# Antibody substitutions against a bacterial methyltransferase

The target is a bacterial methyltransferase, possibly a single domain of it: MSNDTATATTTQSTWVASGPAGAVGSIHRTGDGFAIRVGREADYHGAYPTLDVAKRAMHAALGPGADRPEFTEH

The starting antibody Fv, with heavy (H:) and light (L:) chains each numbered sequentially: VH: EVQLVESGGGLVQPGGSLRLSCAASGFTLGWRLMHWVRQAPGQGLEWVAYIFALIGETSYADSVKGRFTISADTSKNTAYLQMNSLRAEDTAVYYCARLTIRIDSSGSVSKRFYWGQGTLVTVSS VL: DIQMTQSPSSLSASVGDRVTITCRASQSSSSSFAWYQQKPGKAPKLLIYSATNLESGVPSRFSGSRSGTDFTLTISSLQPEDFATYYCQQYDSSTSVLTFGQGTKVEIK

Here is the predicted structure of the unmutated complex.
Amino acid sequence: MSNDTATATTTQSTWVASGPAGAVGSIHRTGDGFAIRVGREADYHGAYPTLDVAKRAMHAALGPGADRPEFTEH
Amino acid sequence: EVQLVESGGGLVQPGGSLRLSCAASGFTLGWRLMHWVRQAPGQGLEWVAYIFALIGETSYADSVKGRFTISADTSKNTAYLQMNSLRAEDTAVYYCARLTIRIDSSGSVSKRFYWGQGTLVTVSS
Amino acid sequence: DIQMTQSPSSLSASVGDRVTITCRASQSSSSSFAWYQQKPGKAPKLLIYSATNLESGVPSRFSGSRSGTDFTLTISSLQPEDFATYYCQQYDSSTSVLTFGQGTKVEIK
């Protein structure tokens, strides 16, 4: 379980989700889980317990039949 | 503008059932974490249940487990709380709440809840 | 389970007083800790998020601070509209459960 003391490691805490036409969202580590942002929304959603769960949630948010996006760490 | 409106409260006998609704506007419910929180008369706030509608995950407080069911209909942008086998101690104002996460330029994370105005459930003979 | 111990359960104060309310959490994260004000018949109103950040539109007389697992809400000069019940709240990201303090009722003396 994460506490406030983990914030110093944030430089590798973002993953961009890319579809055929470009970025479709992002995933951000929140210290104690993973939050997703779909499209251009200002707010993040979650927090999901693992990156794998967050990736599945991102894929589901794109709608039925959408290809799984590619995730690139930044 | 983001709005959450609860409805479906009322007077019900012990052992009865009610279904509460939380209608959302100004955002898409389907990937949001939604909570129900209740407050008995003169008492503090008690978490009841959550749903991650997008992945179907739910959880319940021990006090309601087995009797209440949280669900969502994303086509209607509405979350629900089905309450069965109601007891006097379930008397409360029921609020729905949505989690909002902000992440600033330094990577700092804040989590805040936006609340509806509540709906009153009274369980009495 | 995260447990929240809020104190005092009630207090009486005069307009202009400095008021301090404390909440001790068994575990803590500033990003998930909040203070709320609630008036009778109304939903809770967010005052402080992330332990120390003032919500937009909330007067600057409200402030939050943290020392370890102890969180404090301070009202620097109590106003007539501040007589209400105050709650601390923590969100446990590992279980997605909300935990609330028992509340502090601030009454006019």

All structures here are predicted, and every verdict on binding is computed from them rather than measured.

## L:Ser30→Ile

What does a hydrophobic side chain do here in CDR-L1? Computed binding stays about the same. Neither serine nor isoleucine keeps steady contact with the target, although the pose shifts and H:Arg32 loses a hydrogen bond to target His45. The starting design remains the incumbent, the best so far.

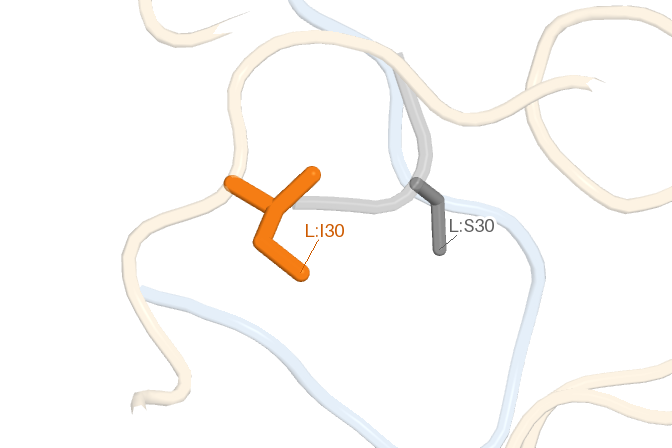
L:Ser30→Ile, with the old binder overlaid on the new pose, shows the old side chain in gray and the new in orange; target residues, blue in close-ups, are too distant to appear. Each close-up shows one of several predicted models, with close polar atoms joined by dashes; some don't hold up in repeat predictions, and the text doesn't count them.

## H:Phe52→Ile/L:Asp92→Ser

How do two smaller side chains fare? The modelled interaction gets stronger, and this design becomes the incumbent. In CDR-H2, phenylalanine lay against target Gly46, Ala47 and Tyr48; isoleucine keeps only Tyr48. L:Ser92 grazes target Asp32, where the aspartate had no steady contact.

The pose shifts, costing H:Leu54 and H:Ile55 some contacts, while H:Trp31 gains target Ile36, Ala60 and a backbone hydrogen bond to Tyr48. Reseating may help, as may removing a negative charge near Asp32, but neither substitution is tested alone.

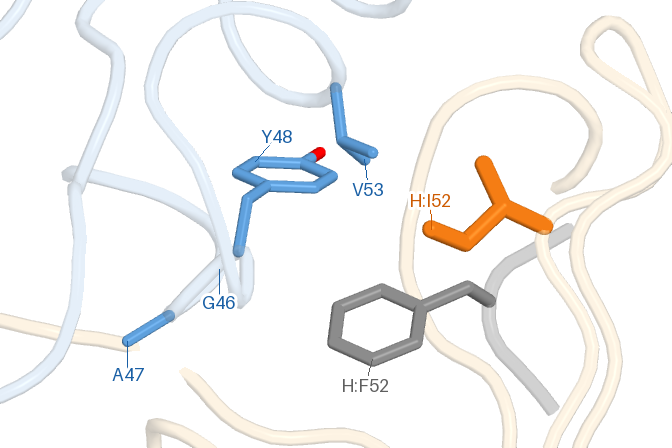
H:Phe52→Ile is shown with target Gly46, Ala47, Tyr48 and Val53.

## H:Trp31→Ser/H:Arg32→Leu

What happens when CDR-H1 exchanges two long side chains? Computed binding goes down, so the incumbent stays. Serine retains target His45 and the backbone bond to Tyr48, but gives up tryptophan's packing against Ile36, Val38, Ala60 and Ala61. Leucine finds no steady partner, whereas arginine had a salt bridge to Glu41 and a hydrogen bond to His45. Either loss could contribute.

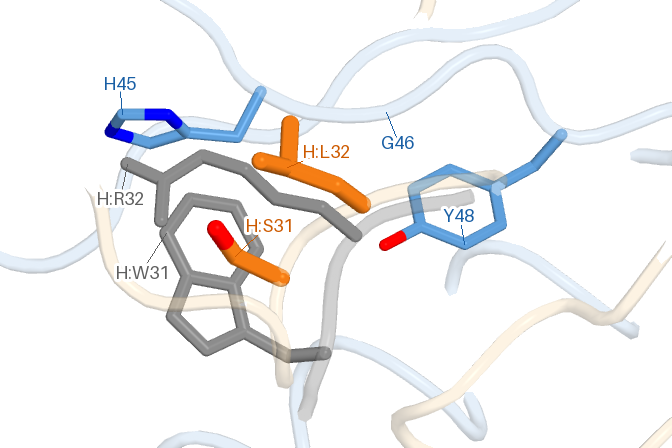
H:Trp31→Ser/H:Arg32→Leu appears with target His45, Gly46 and Tyr48, the old binder overlaid on the new pose.

## H:Leu33→Asn/H:Ile55→Tyr

And if two aliphatic residues become an amide and an aromatic? The pair is predicted to be very harmful and is dropped. In the incumbent, H:Leu33 rests against target Gly46 and Tyr48, while H:Ile55 lies along helical Arg56 and makes a backbone hydrogen bond to it. The variant cannot be placed reliably, so its contacts are unknown.

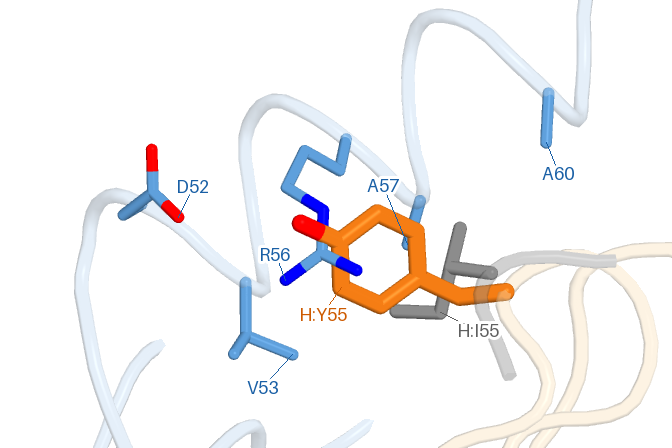
H:Ile55→Tyr, with the variant overlaid on the earlier pose, is shown beside target Asp52, Val53, Arg56, Ala57 and Ala60.

## H:Arg32→Tyr

Can a ring stand in for this positive charge? The substitution is predicted to be harmless but brings no gain, and the incumbent stays. Tyrosine only brushes target Tyr44 and His45, giving up the Glu41 salt bridge and His45 hydrogen bond. In the shifted pose, CDR-H2 gains contact with Ala57 and Ala61, which may compensate. This arginine appears replaceable.

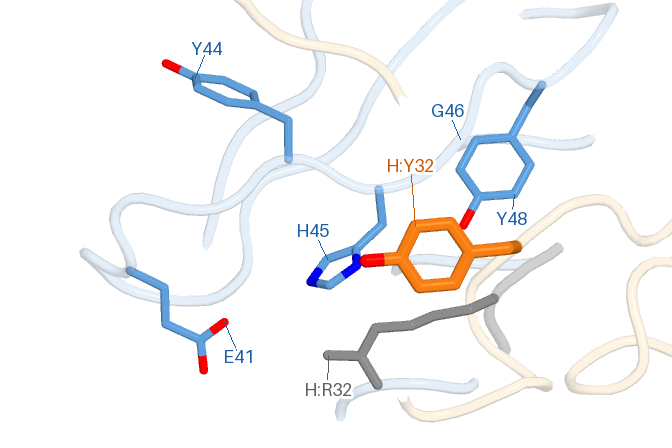
H:Arg32→Tyr is shown with target Glu41, Tyr44, His45, Gly46 and Tyr48.

## H:Arg32→Asn/H:Ile55→Ser

What about small polar residues at these positions? The modelled interaction gets much weaker, and neither is kept. No dependable pose emerges to show what replaces the contacts with target Glu41, His45 and Arg56. Since tyrosine was tolerated at H:32, losing isoleucine's bulk is a plausible cause, though asparagine may contribute.

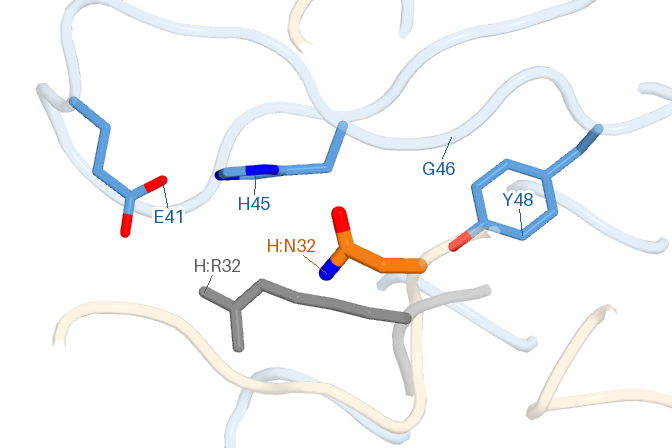
H:Arg32→Asn is shown with target Glu41, His45, Gly46 and Tyr48.

## H:Ile55→Tyr/H:Glu57→Trp

How does CDR-H2 do with two aromatics? Computed binding falls, leaving the incumbent in place. Tyrosine lies against target Arg56 and Ala57 and hydrogen-bonds to their backbone. Tryptophan meets Val53, where glutamate only skimmed Pro49, Val53 and Arg56. These added contacts do not explain the decline, though removing a negative charge near Arg56 might.

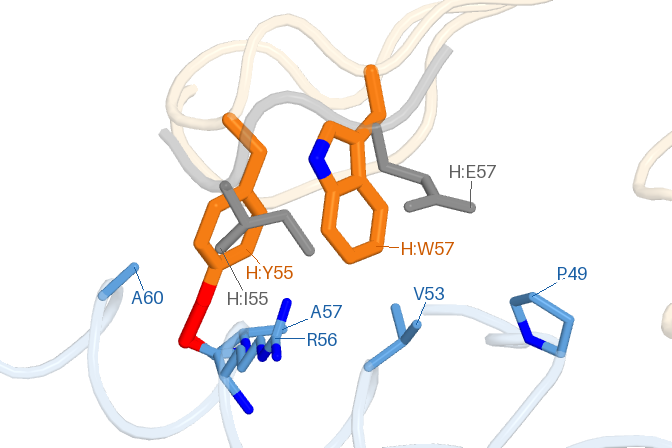
H:Ile55→Tyr/H:Glu57→Trp is shown with target Pro49, Val53, Arg56, Ala57 and Ala60.

## L:Ser94→Val

What does valine do at this CDR-L3 position? It is predicted to be harmful and is not retained. Both residues touch target Asp32, but the backbone hydrogen bond seen with serine disappears. A branched, nonpolar side chain probably fits less well beside this charged loop residue.

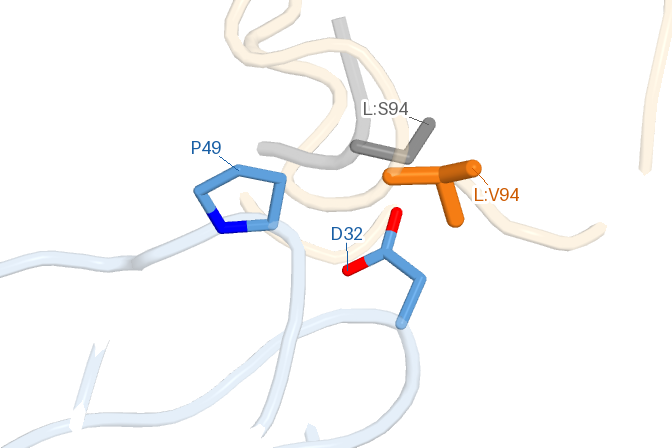
L:Ser94→Val is shown with target Asp32 and Pro49.

## H:Trp31→Arg

What follows from trading a large ring for a long, charged side chain? Computed binding goes up, giving a new incumbent. Arginine loses target Ile36 and Ala60 but keeps Val38, His45, Ala61 and the backbone bond to Tyr48. It adds a salt bridge to Glu41 and a hydrogen bond to His45.

Its hydrocarbon stem probably preserves packing while its tip satisfies polar partners, a combination beyond serine's reach. The pose also shifts: H:Ile101 gains target Thr30 and His45, and H:Arg102 loses its salt bridge to Asp43.

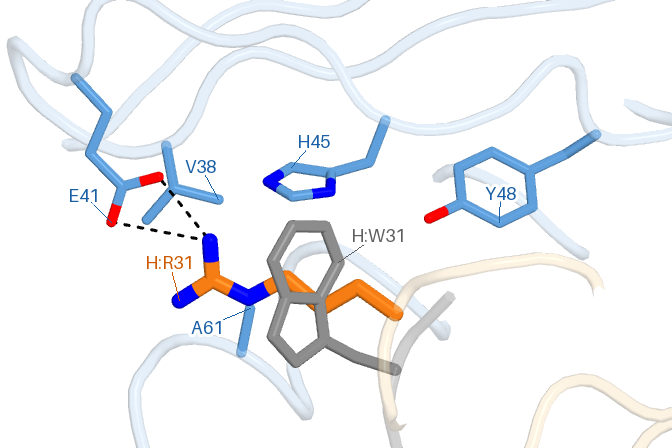
H:Trp31→Arg appears with target Val38, Glu41, His45, Tyr48 and Ala61, the old binder overlaid on the new pose.

## H:Leu33→Asn

How does this asparagine behave on its own? The modelled interaction gets far weaker, so leucine stays. Asparagine still touches target Gly46 and hydrogen-bonds to the Ala47 backbone, but loses Tyr48. The pose moves, and H:Arg31 loses its hydrogen bonds to His45 and Tyr48. The new polar bond seems a poor exchange for leucine's fit.

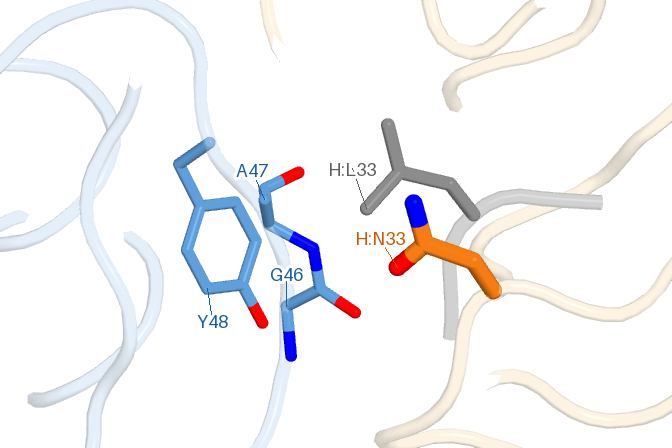
H:Leu33→Asn is shown with target Gly46, Ala47 and Tyr48.

## L:Ser96→Gly

What comes of removing a side chain in CDR-L3? The substitution is predicted to be helpful and joins the incumbent. Serine only grazed target Pro49, and glycine has no steady contact. The contacts offer no explanation; extra backbone freedom is one possibility.

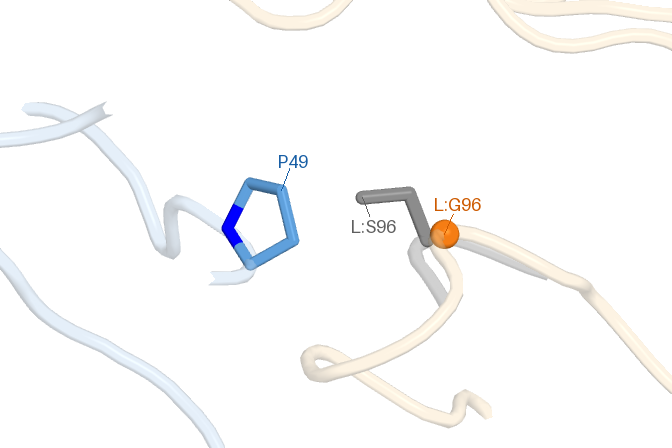
L:Ser96→Gly is shown with target Pro49.

## H:Gly107→Asp

Does a negative charge here in CDR-H3 matter? Computed binding hardly moves, and glycine stays. It lightly touched target Thr9 and Thr10, while aspartate finds no lasting partner, so the added charge apparently contributes little.

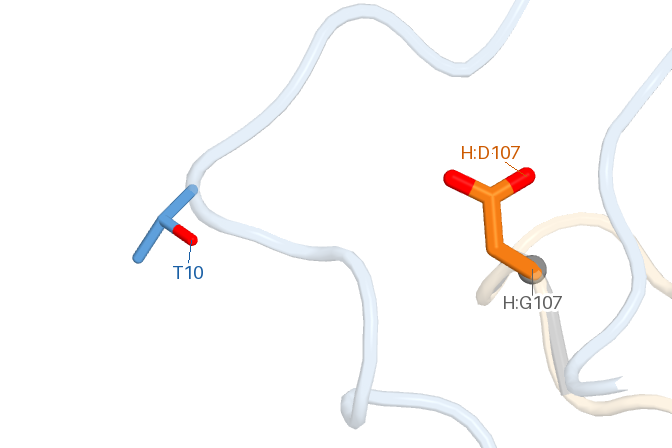
H:Gly107→Asp is shown with target Thr10.

## H:Arg32→Ser/H:Val109→Tyr

What if one side chain shrinks while another grows? The modelled interaction strengthens, and both enter the incumbent. H:Arg32 by now only brushes target Tyr44 and His45, so serine, with no steady contact, gives up little.

In CDR-H3, valine touched only target Thr30. Tyrosine keeps that contact, extends along Thr9, Thr10 and Thr11, and hydrogen-bonds to the Gly31 backbone, while its own backbone pairs with Thr9. A ring with a hydroxyl suits such polar loops and probably drives the gain, though it is not tested alone.

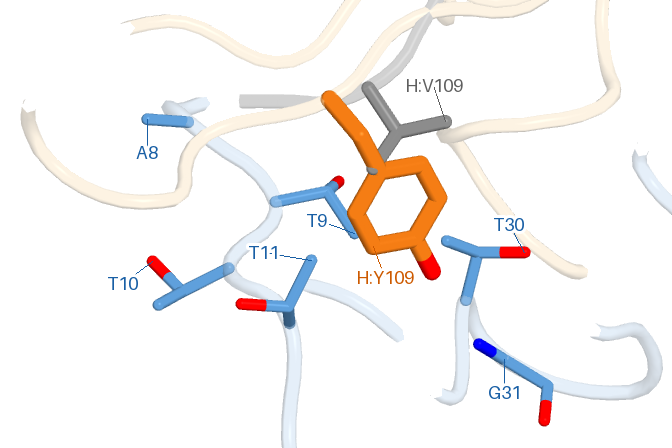
H:Val109→Tyr is shown with target Ala8, Thr9, Thr10, Thr11, Thr30 and Gly31.

## L:Ser29→Ala

Does this CDR-L1 hydroxyl count? Its removal is predicted to be harmless, with no gain to carry forward. Serine had no steady contact and alanine merely skims target Asn3, suggesting a peripheral position.

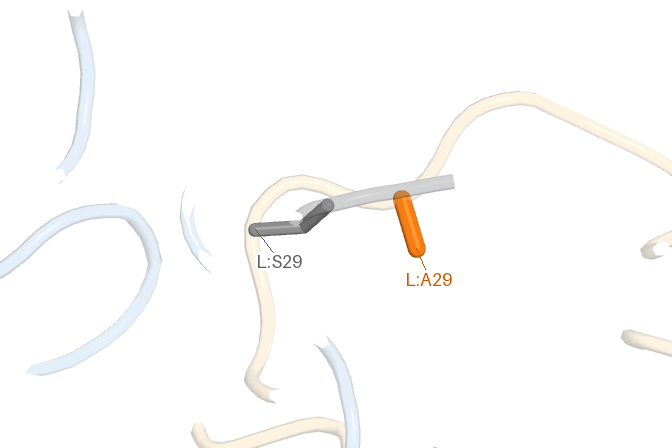
L:Ser29→Ala is shown with the old binder overlaid on the new pose and no target residue near enough to draw.

## L:Ser28→Thr/L:Ser93→Lys

How do threonine and lysine fare in place of two serines? Computed binding drops sharply, and the incumbent stands. L:28 has no steady contact either way. L:Ser93 sat against target Asp32 with a backbone hydrogen bond; lysine forms no salt bridge there and only grazes Pro49 and Thr50. The pose shifts, separating H:Arg31 from His45 and H:Leu33 from Gly46. Lysine is the likelier cause, though the pair leaves that unproven.

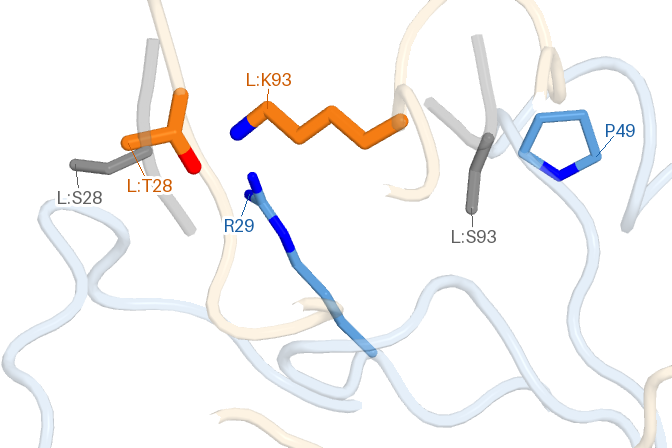
L:Ser28→Thr/L:Ser93→Lys appears with target Arg29 and Pro49, the old binder overlaid on the new pose.

## H:Leu33→Phe

What about a larger hydrophobic residue here? It is predicted to be very harmful, and leucine remains. Phenylalanine keeps target Gly46 and Tyr48 and adds Ala47, yet H:Arg31 loses its hydrogen bonds to His45 and Tyr48, just as with asparagine. Leucine's size and shape together seem to keep its neighbor in position.

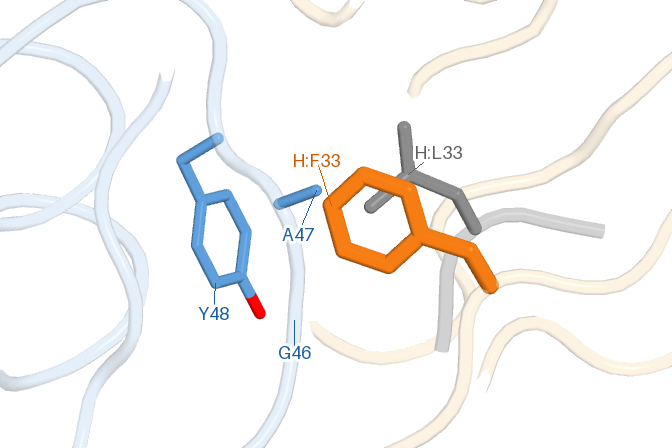
H:Leu33→Phe is shown with target Gly46, Ala47 and Tyr48.

## The best design and what the target favors

The best design carries H:Trp31→Arg/H:Arg32→Ser/H:Phe52→Ile/H:Val109→Tyr/L:Asp92→Ser/L:Ser96→Gly. Its interface is confidently modelled, and its predicted binding is far stronger than at the start.

Its sequence is: VH: EVQLVESGGGLVQPGGSLRLSCAASGFTLGRSLMHWVRQAPGQGLEWVAYIIALIGETSYADSVKGRFTISADTSKNTAYLQMNSLRAEDTAVYYCARLTIRIDSSGSYSKRFYWGQGTLVTVSS VL: DIQMTQSPSSLSASVGDRVTITCRASQSSSSSFAWYQQKPGKAPKLLIYSATNLESGVPSRFSGSRSGTDFTLTISSLQPEDFATYYCQQYSSSTGVLTFGQGTKVEIK

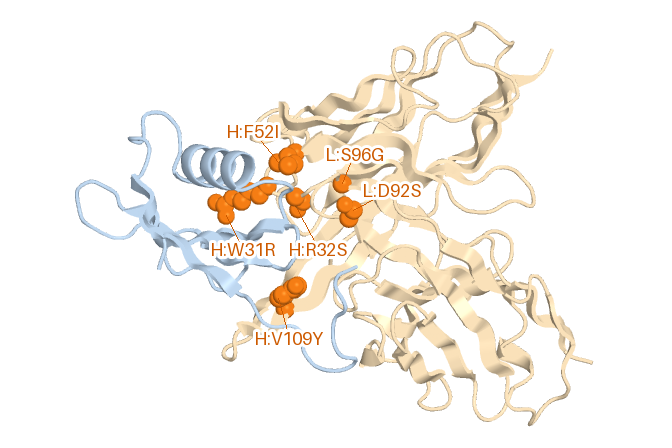
The whole final complex shows the target in pale blue, the binder in pale orange and the side chains that differ from the start as orange spheres.

The predictions favor a close fit around the target's Glu41–Tyr48 loop. This calls for a long, positive side chain at H:31, reaching Glu41 and His45, and leucine at H:33, against Gly46 and Tyr48. H:Ile52 and H:Ile101 add aliphatic packing, while H:32 can be small once H:Arg31 is present.

Along the target helix, the favored design keeps H:Leu54 against Ala60 and Ala61, with H:Ile55 and the acidic H:Glu57 at Arg56. Tyrosine at H:109 appears to suit the threonine-rich stretch. Target Asp32 is met by small polar residues at L:93 and L:94 and a salt bridge from H:Lys111.

The predictions argue against asparagine or phenylalanine at H:33 and valine at L:94. From paired substitutions only, they also caution against serine at H:31, lysine at L:93 and replacing H:Ile55. Extra contacts at one position are no guarantee of better computed binding, especially when they cost a neighbor its hydrogen bonds.